Engineer: The site on UPF0235 protein D3874_17035, from Alphaproteobacteria, mixes loop backbone, hydrophobic side chains and charged helix residues. A nanobody has to cover the greasy parts while compensating any polar groups it takes out of water.

The target sequence is: MTGLPYSAEAGGKAVRLAVKLTPRASRNALDSIVAGADGRAALVIRLNAPPVDGAANEALIRFVADGLHLPKSAVVIKSGHTSRQKLLVIEGAAPALLQRIEEWLKAALSKSRQGAP

The starting nanobody is: DVQLVESGGGLVQAGGSLRLSCAASGFTGTILALYWGRQAPGKGREWVSGIYDFINYIAYAKSVKGRFTISRDNAKNTLYLQMNNLKPEDTALYYCARVERGRGITEYWGQGTQVTVSS

Folding the sequences together gives this model.
Amino acid sequence: MTGLPYSAEAGGKAVRLAVKLTPRASRNALDSIVAGADGRAALVIRLNAPPVDGAANEALIRFVADGLHLPKSAVVIKSGHTSRQKLLVIEGAAPALLQRIEEWLKAALSKSRQGAP
Amino acid sequence: DVQLVESGGGLVQAGGSLRLSCAASGFTGTILALYWGRQAPGKGREWVSGIYDFINYIAYAKSVKGRFTISRDNAKNTLYLQMNNLKPEDTALYYCARVERGRGITEYWGQGTQVTVSS
């Protein structure tokens, strides 16, 4: 179990990111941290995208890649292509990726947002 | 030597309350997160609640939101979990955890404290 919605893969060449996707949002946002379906922490990402799997998946990849300042090709949906519970793999050196994710979360969540009901 | 020690578990009737404590000692790293997890018999570990210090953010699992409150006392280097309106489903071994940033990310766990909620 981990209390972070992300973790380095063995070998240090990628980071896994657990996501709960909320489509049909009024805007794209990294919204909150919640428990995922398996009881592990996950990032809630809200997207202004139709709830069609291909469109939502493409929007998710773009949103995450933009937020981390990475090319879209570095972000891969590993599992959950037809589910709101998704596991992403972000390719690259894990120490640098972990720092980028930390900065991204800080920019998006540090506005004193609470896990509101 | 670093150490996390949980206390405050016990047997309580459904609807009751308990307050868990997690005393930390020997740590020198920068905190990224402090959190509580639990493990019920025959189940995997479940994240319960966390303080994400680096972003000043508190989160709860849906199953405990509104009933549990995470907090800490920095002067005592202690993390707390106030558990109200306890249910038999909350029966588990409760662990605290501390995530630090150094050259990488290191996660430390305590041994846990047992909470048993009778119907």
């Amino acid at each position: 179990m981990t209390g972070l919605p992300y973790s380095a893969e063995a070998g240090g060449k990628a980071v896994r990111l657990a996501v709960k996707l909320t489509p049909r949002a009024s805007r794209n946002a990294l919204d909150s941290i919640v428990a995922g379906a398996d009881g592990r922490a996950a990032l809630v990402i809200r997207l202004n995208a139709p709830p069609v799997d291909g469109a939502a998946n493409e929007a998710l990849i773009r949103f995450v890649a933009d937020g981390l300042h990475l090319p879209k090709s570095a972000v891969v949906i590993k599992s959950g292509h037809t589910s709101r519970q998704k596991l992403l793999v972000i390719e690259g050196a894990a120490p640098a990726l972990l720092q980028r994710i930390e900065e991204w979360l800080k920019a998006a969540l540090s506005k004193s947002r609470q896990g509101a009901p | 030597d670093v150490q996390l020690v949980e206390s405050g578990g016990g047997l309580v009737q459904a609807g009751g309350s308990l307050r868990l404590s997690c005393a930390a000692s020997g740590f020198t790293g920068t905190i990224l997160a402090l959190y509580w997890g639990r493990q019920a018999p025959g189940k995997g570990r479940e994240w319960v609640s966390g303080i994400y210090d680096f972003i000043n953010y508190i989160a709860y699992a849906k199953s405990v939101k509104g009933r549990f409150t995470i907090s800490r006392d920095n002067a005592k280097n202690t993390l707390y979990l106030q558990m109200n309106n306890l249910k038999p489903e909350d029966t588990a071994l409760y662990y605290c955890a501390r995530v630090e940033r150094g050259r990488g990310i290191t996660e430390y766990w305590g041994q846990g404290t047992q909470v048993t909620v009778s119907s």

Analyst: All the structures and binding outcomes here are computed predictions, and none comes from an assay. Residues are numbered sequentially along each chain, with no antibody numbering scheme.

Engineer: What does I58M do in the binder's CDR2?

Analyst: Predicted binding is essentially unchanged. I58 has no steady contact with the target, and methionine only grazes G115 and A116 in the target's tail. The starting design remains the baseline.

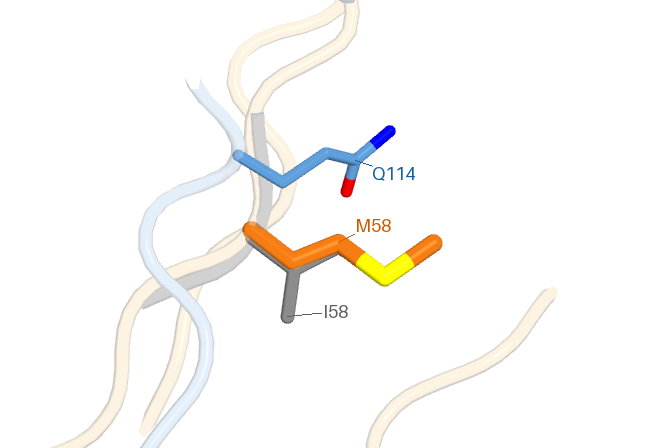
I58M is shown near target Q114, with the old side chain gray, the new one orange and target residues blue. Dashes in these pictures mark polar contacts in a single prediction; the text follows the consensus of the predictions, so the two can differ.

Engineer: And N56H, in the same loop?

Analyst: It leaves predicted binding about the same. Asparagine has no regular partner, while histidine brushes target Q114 and G115. Binder F54 gains contact with target K106, and the backbone of binder I55 hydrogen-bonds to target S110, but these additions bring no clear benefit.

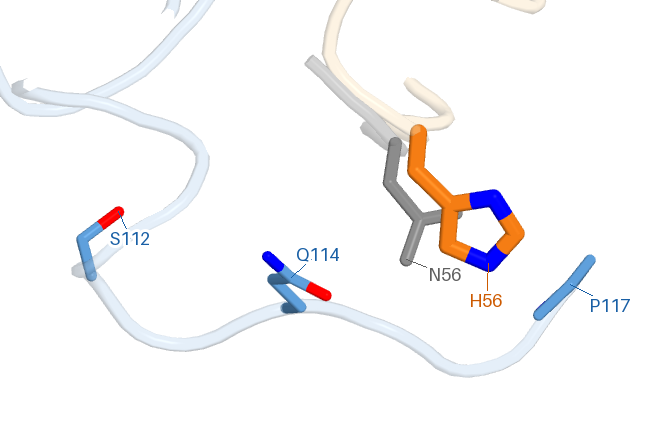
N56H is shown with target S112, Q114 and P117.

Engineer: How does V99D fare in CDR3?

Analyst: Predicted binding is improved. Valine rests against target L4, whereas aspartate hydrogen-bonds to target T2 and the backbone of G3. A short carboxylate is a good acceptor, so it plausibly suits the donors on this N-terminal loop. Binder L32 and A33 now touch target L4, perhaps making up for the valine. Binder W47 also reaches target A41, while binder E107 loses its hydrogen bond to target T2. This variant becomes the baseline.

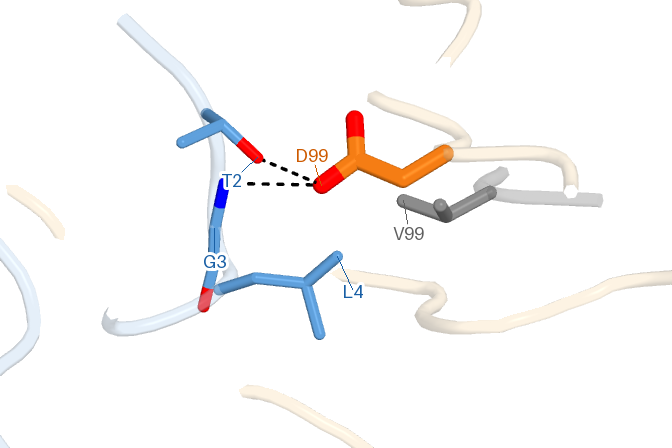
V99D is shown with target T2, G3 and L4.

Engineer: What about R101K, further along CDR3?

Analyst: There is no real change in predicted binding. Arginine forms a salt bridge with target E102, though it lies near the like charge of target K106. Lysine keeps that bridge, lies against E102 and adds a hydrogen bond to target Q99. Either positive side chain seems to serve, and the baseline keeps R101.

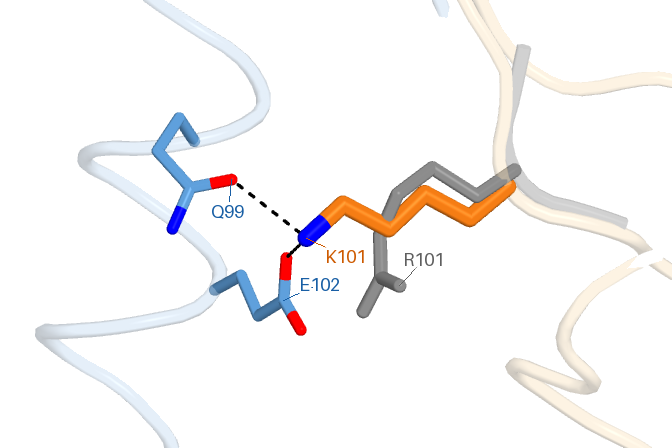
R101K is shown with target Q99 and E102.

Engineer: What happens with Y52F in CDR2?

Analyst: The swap improves predicted binding. Tyrosine hydrogen-bonds to the backbone of target G3 and contacts G3, L4 and I33. Phenylalanine gives up G3, keeps the other two and adds target A41.

The framework contacts shift too. Binder W47 now hydrogen-bonds to the target's G3 backbone and loses contact with target V34, while binder R45 replaces it in a backbone bond to target G39. My inference is that the ring suits its hydrophobic neighbors, and the hydroxyl is dispensable when another group can satisfy G3. F52 joins D99 in the baseline.

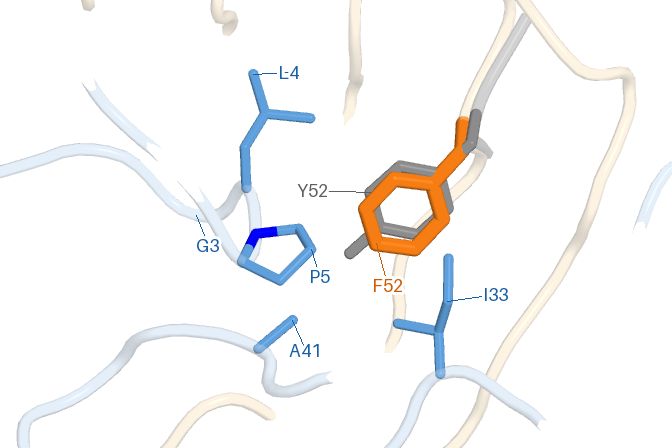
Y52F is shown with target G3, L4, P5, I33 and A41.

Engineer: What does L32K do in CDR1?

Analyst: Predicted binding is reduced. Leucine covers target L4, while lysine instead forms a salt bridge with target E102. Binder E107 also loses contact with target M1. An exposed ion pair, to a glutamate already partnered by binder R101, probably cannot repay the lost hydrophobic contact. L32 stays.

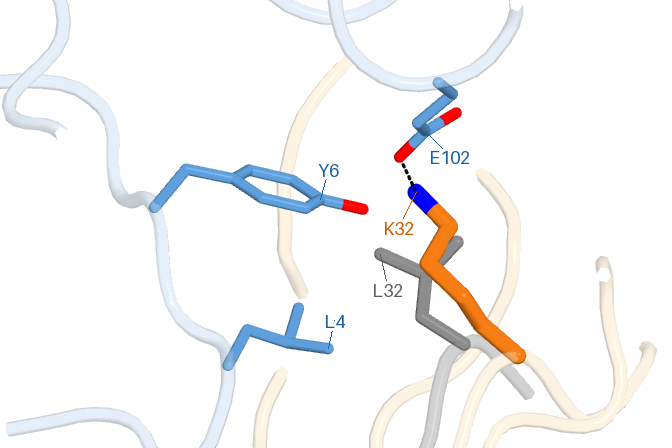
L32K is shown with target L4, Y6 and E102.

Engineer: How about F54N in CDR2?

Analyst: Predicted binding holds about level. The phenyl ring lies against target Y6, E102 and L105. Asparagine keeps the E102 contact and hydrogen-bonds to Y6, while binder I55 exchanges target L109 for E102. The polar bond may offset the lost packing, so a ring does not appear essential here. The baseline retains F54.

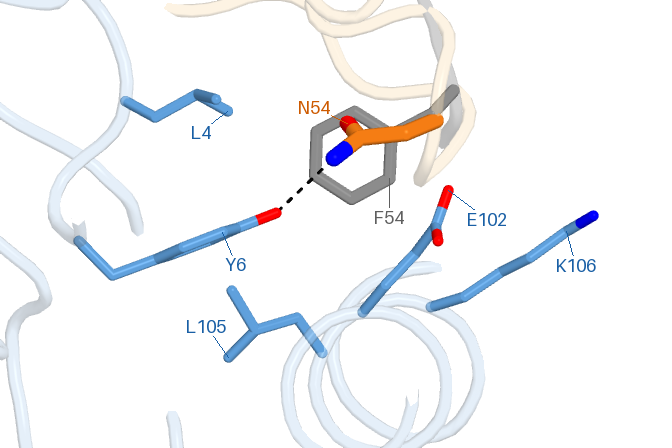
F54N is shown with target L4, Y6, E102, L105 and K106.

Engineer: Back at binder position 58, what does I58Y give?

Analyst: Much the same predicted binding. In this baseline, isoleucine touches target G115, and tyrosine extends the contact to P117. Taken with the methionine variant, this suggests little reward for reaching the target's tail, which may be mobile. I58 stays.

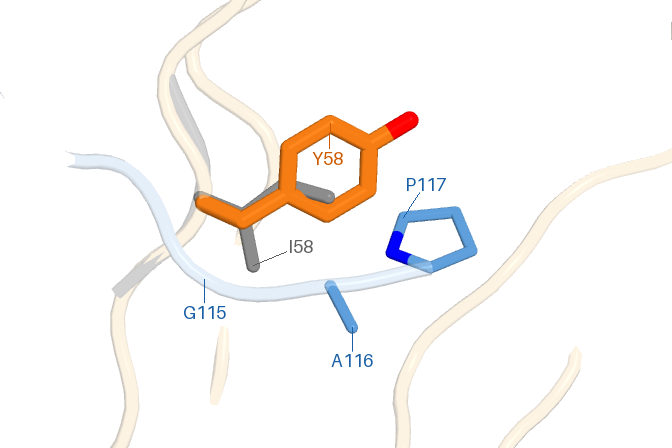
I58Y is shown with target G115, A116 and P117.

Engineer: And A33L in CDR1?

Analyst: This variant has improved predicted binding. Alanine touches only target L4, while leucine spans G3 and L4. Glycine has no side chain, so a larger nonpolar group can approach its backbone closely. That fuller fit probably outweighs the contact lost between binder F54 and target Y6. The baseline now carries V99D+Y52F+A33L.

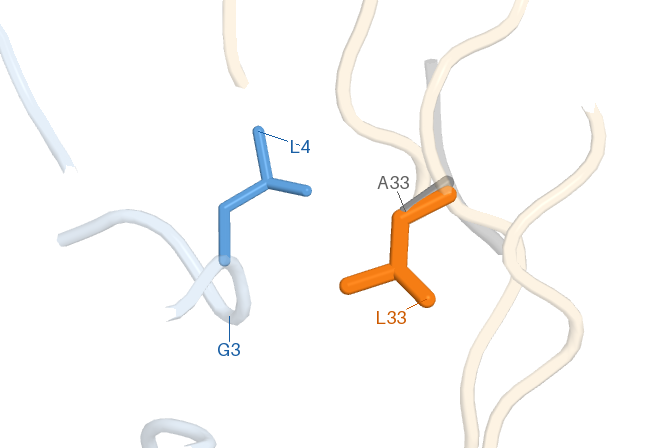
A33L is shown with target G3 and L4.

Engineer: What is the effect of Y35Q, also in CDR1?

Analyst: Predicted binding is greatly reduced. Tyrosine both lies against target G3 and hydrogen-bonds to its backbone, whereas glutamine hardly reaches it. The losses spread: binder L32 leaves target L4, and binder R45 and W47 lose their bonds to the target backbone at G39 and G3. New contacts from binder R101 and E107 do not compensate. The long, rigid tyrosine seems to position the target loop for its neighbors, and it stays in the baseline.

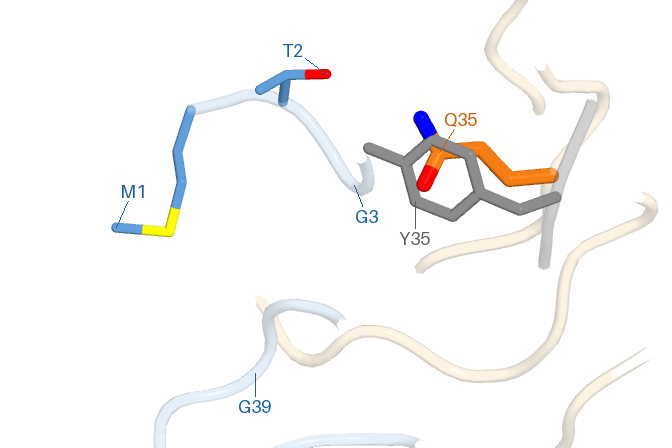
Y35Q is shown with target M1, T2, G3 and G39.

Engineer: How does G104L fare in CDR3?

Analyst: Predicted binding is effectively unchanged. Glycine just grazes target L98, while leucine contacts target A8, A94, P95 and L98. The contacts do not explain why this extra packing earns nothing. The swap is not carried forward.

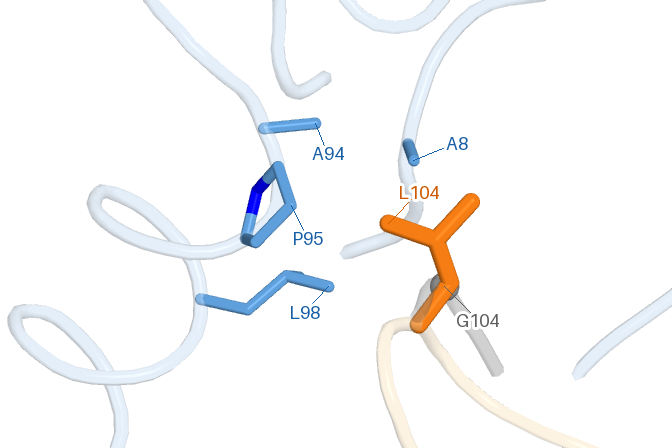
G104L is shown with target A8, A94, P95 and L98.

Engineer: What about N56D in CDR2?

Analyst: It makes no appreciable difference to predicted binding. Asparagine now has a faint contact with target Q114, and aspartate has no steady partner. As with histidine, the position seems too peripheral to matter much, and N56 remains.

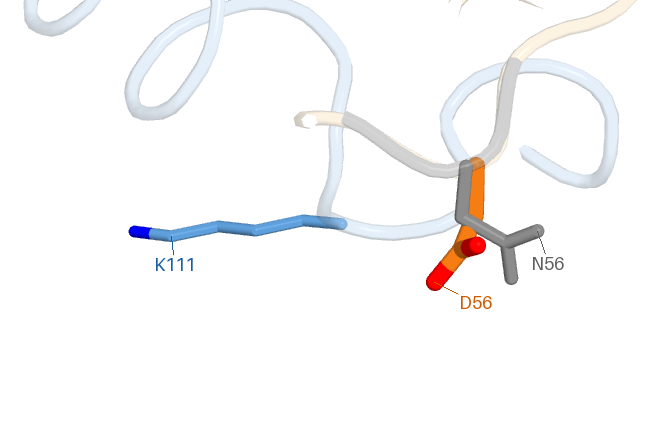
N56D is shown with target K111.

Engineer: What does R101W do in CDR3?

Analyst: It reduces predicted binding. Tryptophan settles against target L98 but gives up the salt bridge to target E102. At the target's N-terminus, binder D99 loses its packing against T2, and binder E107 trades its M1 contacts for a bond to the G3 backbone. Since lysine is tolerated, losing the positive charge is a likely cause, though the ring's bulk may contribute. R101 is kept.

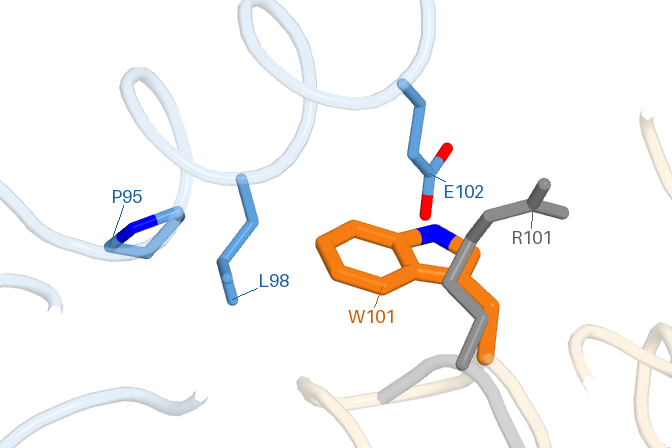
R101W is shown with target P95, L98 and E102.

Engineer: And I55S in CDR2?

Analyst: Predicted binding is reduced with serine. Isoleucine lies along the target helix at L105, K106 and L109, whereas serine touches only S110. Binder F54 shifts from target E102 to L109. A small polar group probably cannot cover those leucines as a branched hydrocarbon does, so the baseline keeps I55.

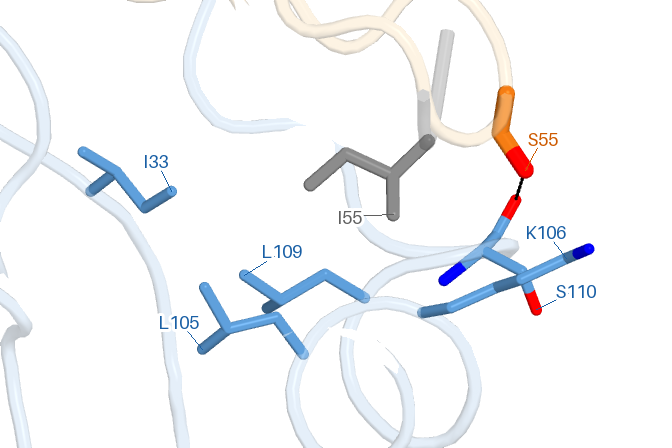
I55S is shown with target I33, L105, K106, L109 and S110.

Engineer: What comes of G104I in CDR3?

Analyst: Predicted binding stays about where it is. Isoleucine contacts target A8 and L98, where glycine only skims L98. Like leucine, it is accommodated without benefit, and G104 remains.

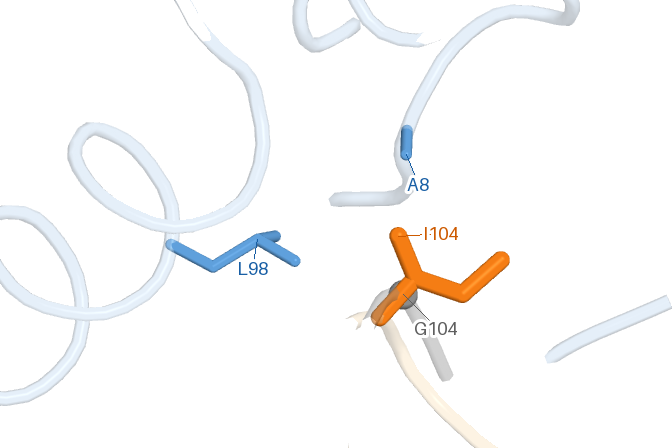
G104I is shown with target A8 and L98.

Engineer: How about R103L, next to it?

Analyst: Predicted binding is again about unchanged. Arginine and leucine both make only glancing contact with target P95 and L98. This arginine has no salt bridge to lose, which may be why its charge is dispensable. The baseline stands.

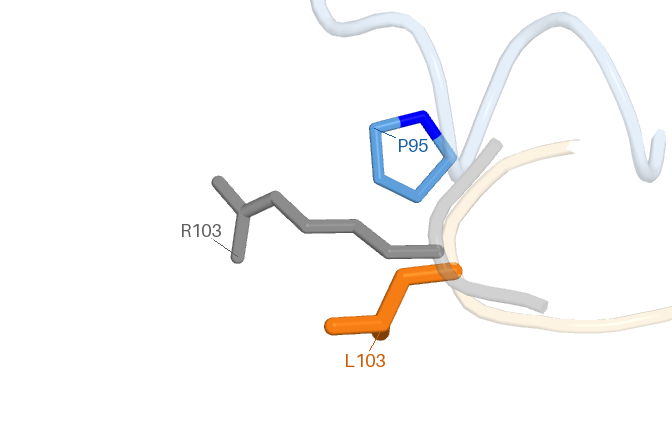
R103L is shown with target P95.

Engineer: And R103G?

Analyst: The variant roughly matches the baseline in predicted binding. Glycine skims target P95 and L98 as arginine does, suggesting that the side chain contributes little here. R103 stays.

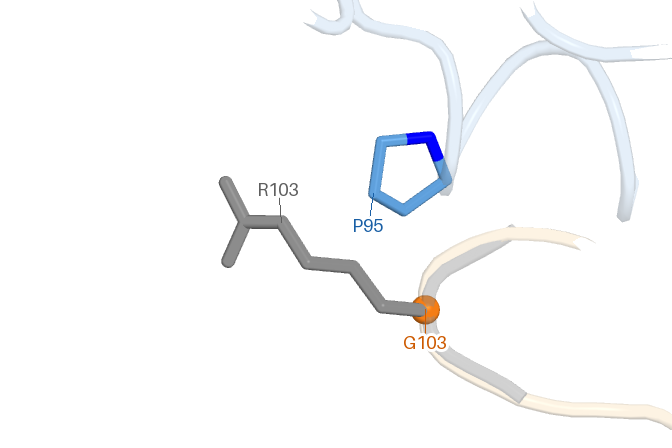
R103G is shown with target P95.

Engineer: Which design ranks highest overall?

Analyst: The one carrying V99D+Y52F+A33L, whose predicted binding is greatly improved over the start and whose interface is modelled with confidence.

Its sequence is: DVQLVESGGGLVQAGGSLRLSCAASGFTGTILLLYWGRQAPGKGREWVSGIFDFINYIAYAKSVKGRFTISRDNAKNTLYLQMNNLKPEDTALYYCARDERGRGITEYWGQGTQVTVSS

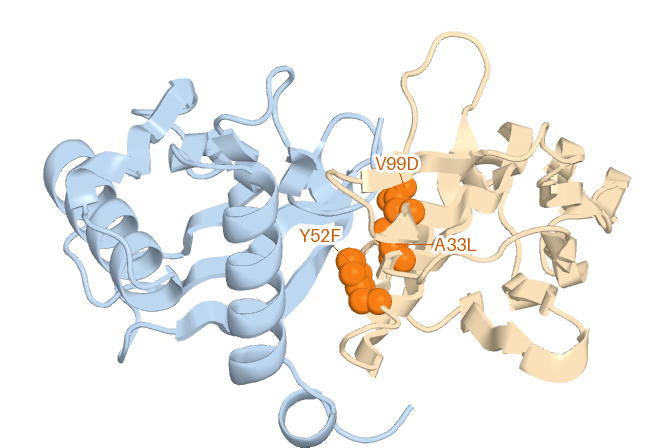
The whole final complex is shown with the target pale blue, the binder pale orange and the side chains changed by V99D+Y52F+A33L as orange spheres.

Engineer: So what does this target want from a binder?

Analyst: The predictions favor a close fit around the target's N-terminal loop, with hydrogen bonds to T2 and G3 and nonpolar cover over L4. On the binder, that means tyrosine at 35, aspartate at 99, leucines at 32 and 33, and phenylalanine at 52. Binder R45, W47, Y57 and E107 also bond to target backbone, although no swap tests them.

Along the target helix, they favor a substantial hydrophobic side chain at binder 55 and a positive charge at binder 101, facing target E102. Binder 54 accepts phenylalanine or asparagine, and 56, 58, 103 and 104 are indifferent to the swaps tried. The predictions argue against shortening binder Y35 to glutamine, trading the packing at 32 or 55 for a charged or small polar group, and giving up the salt bridge at 101 for aromatic bulk.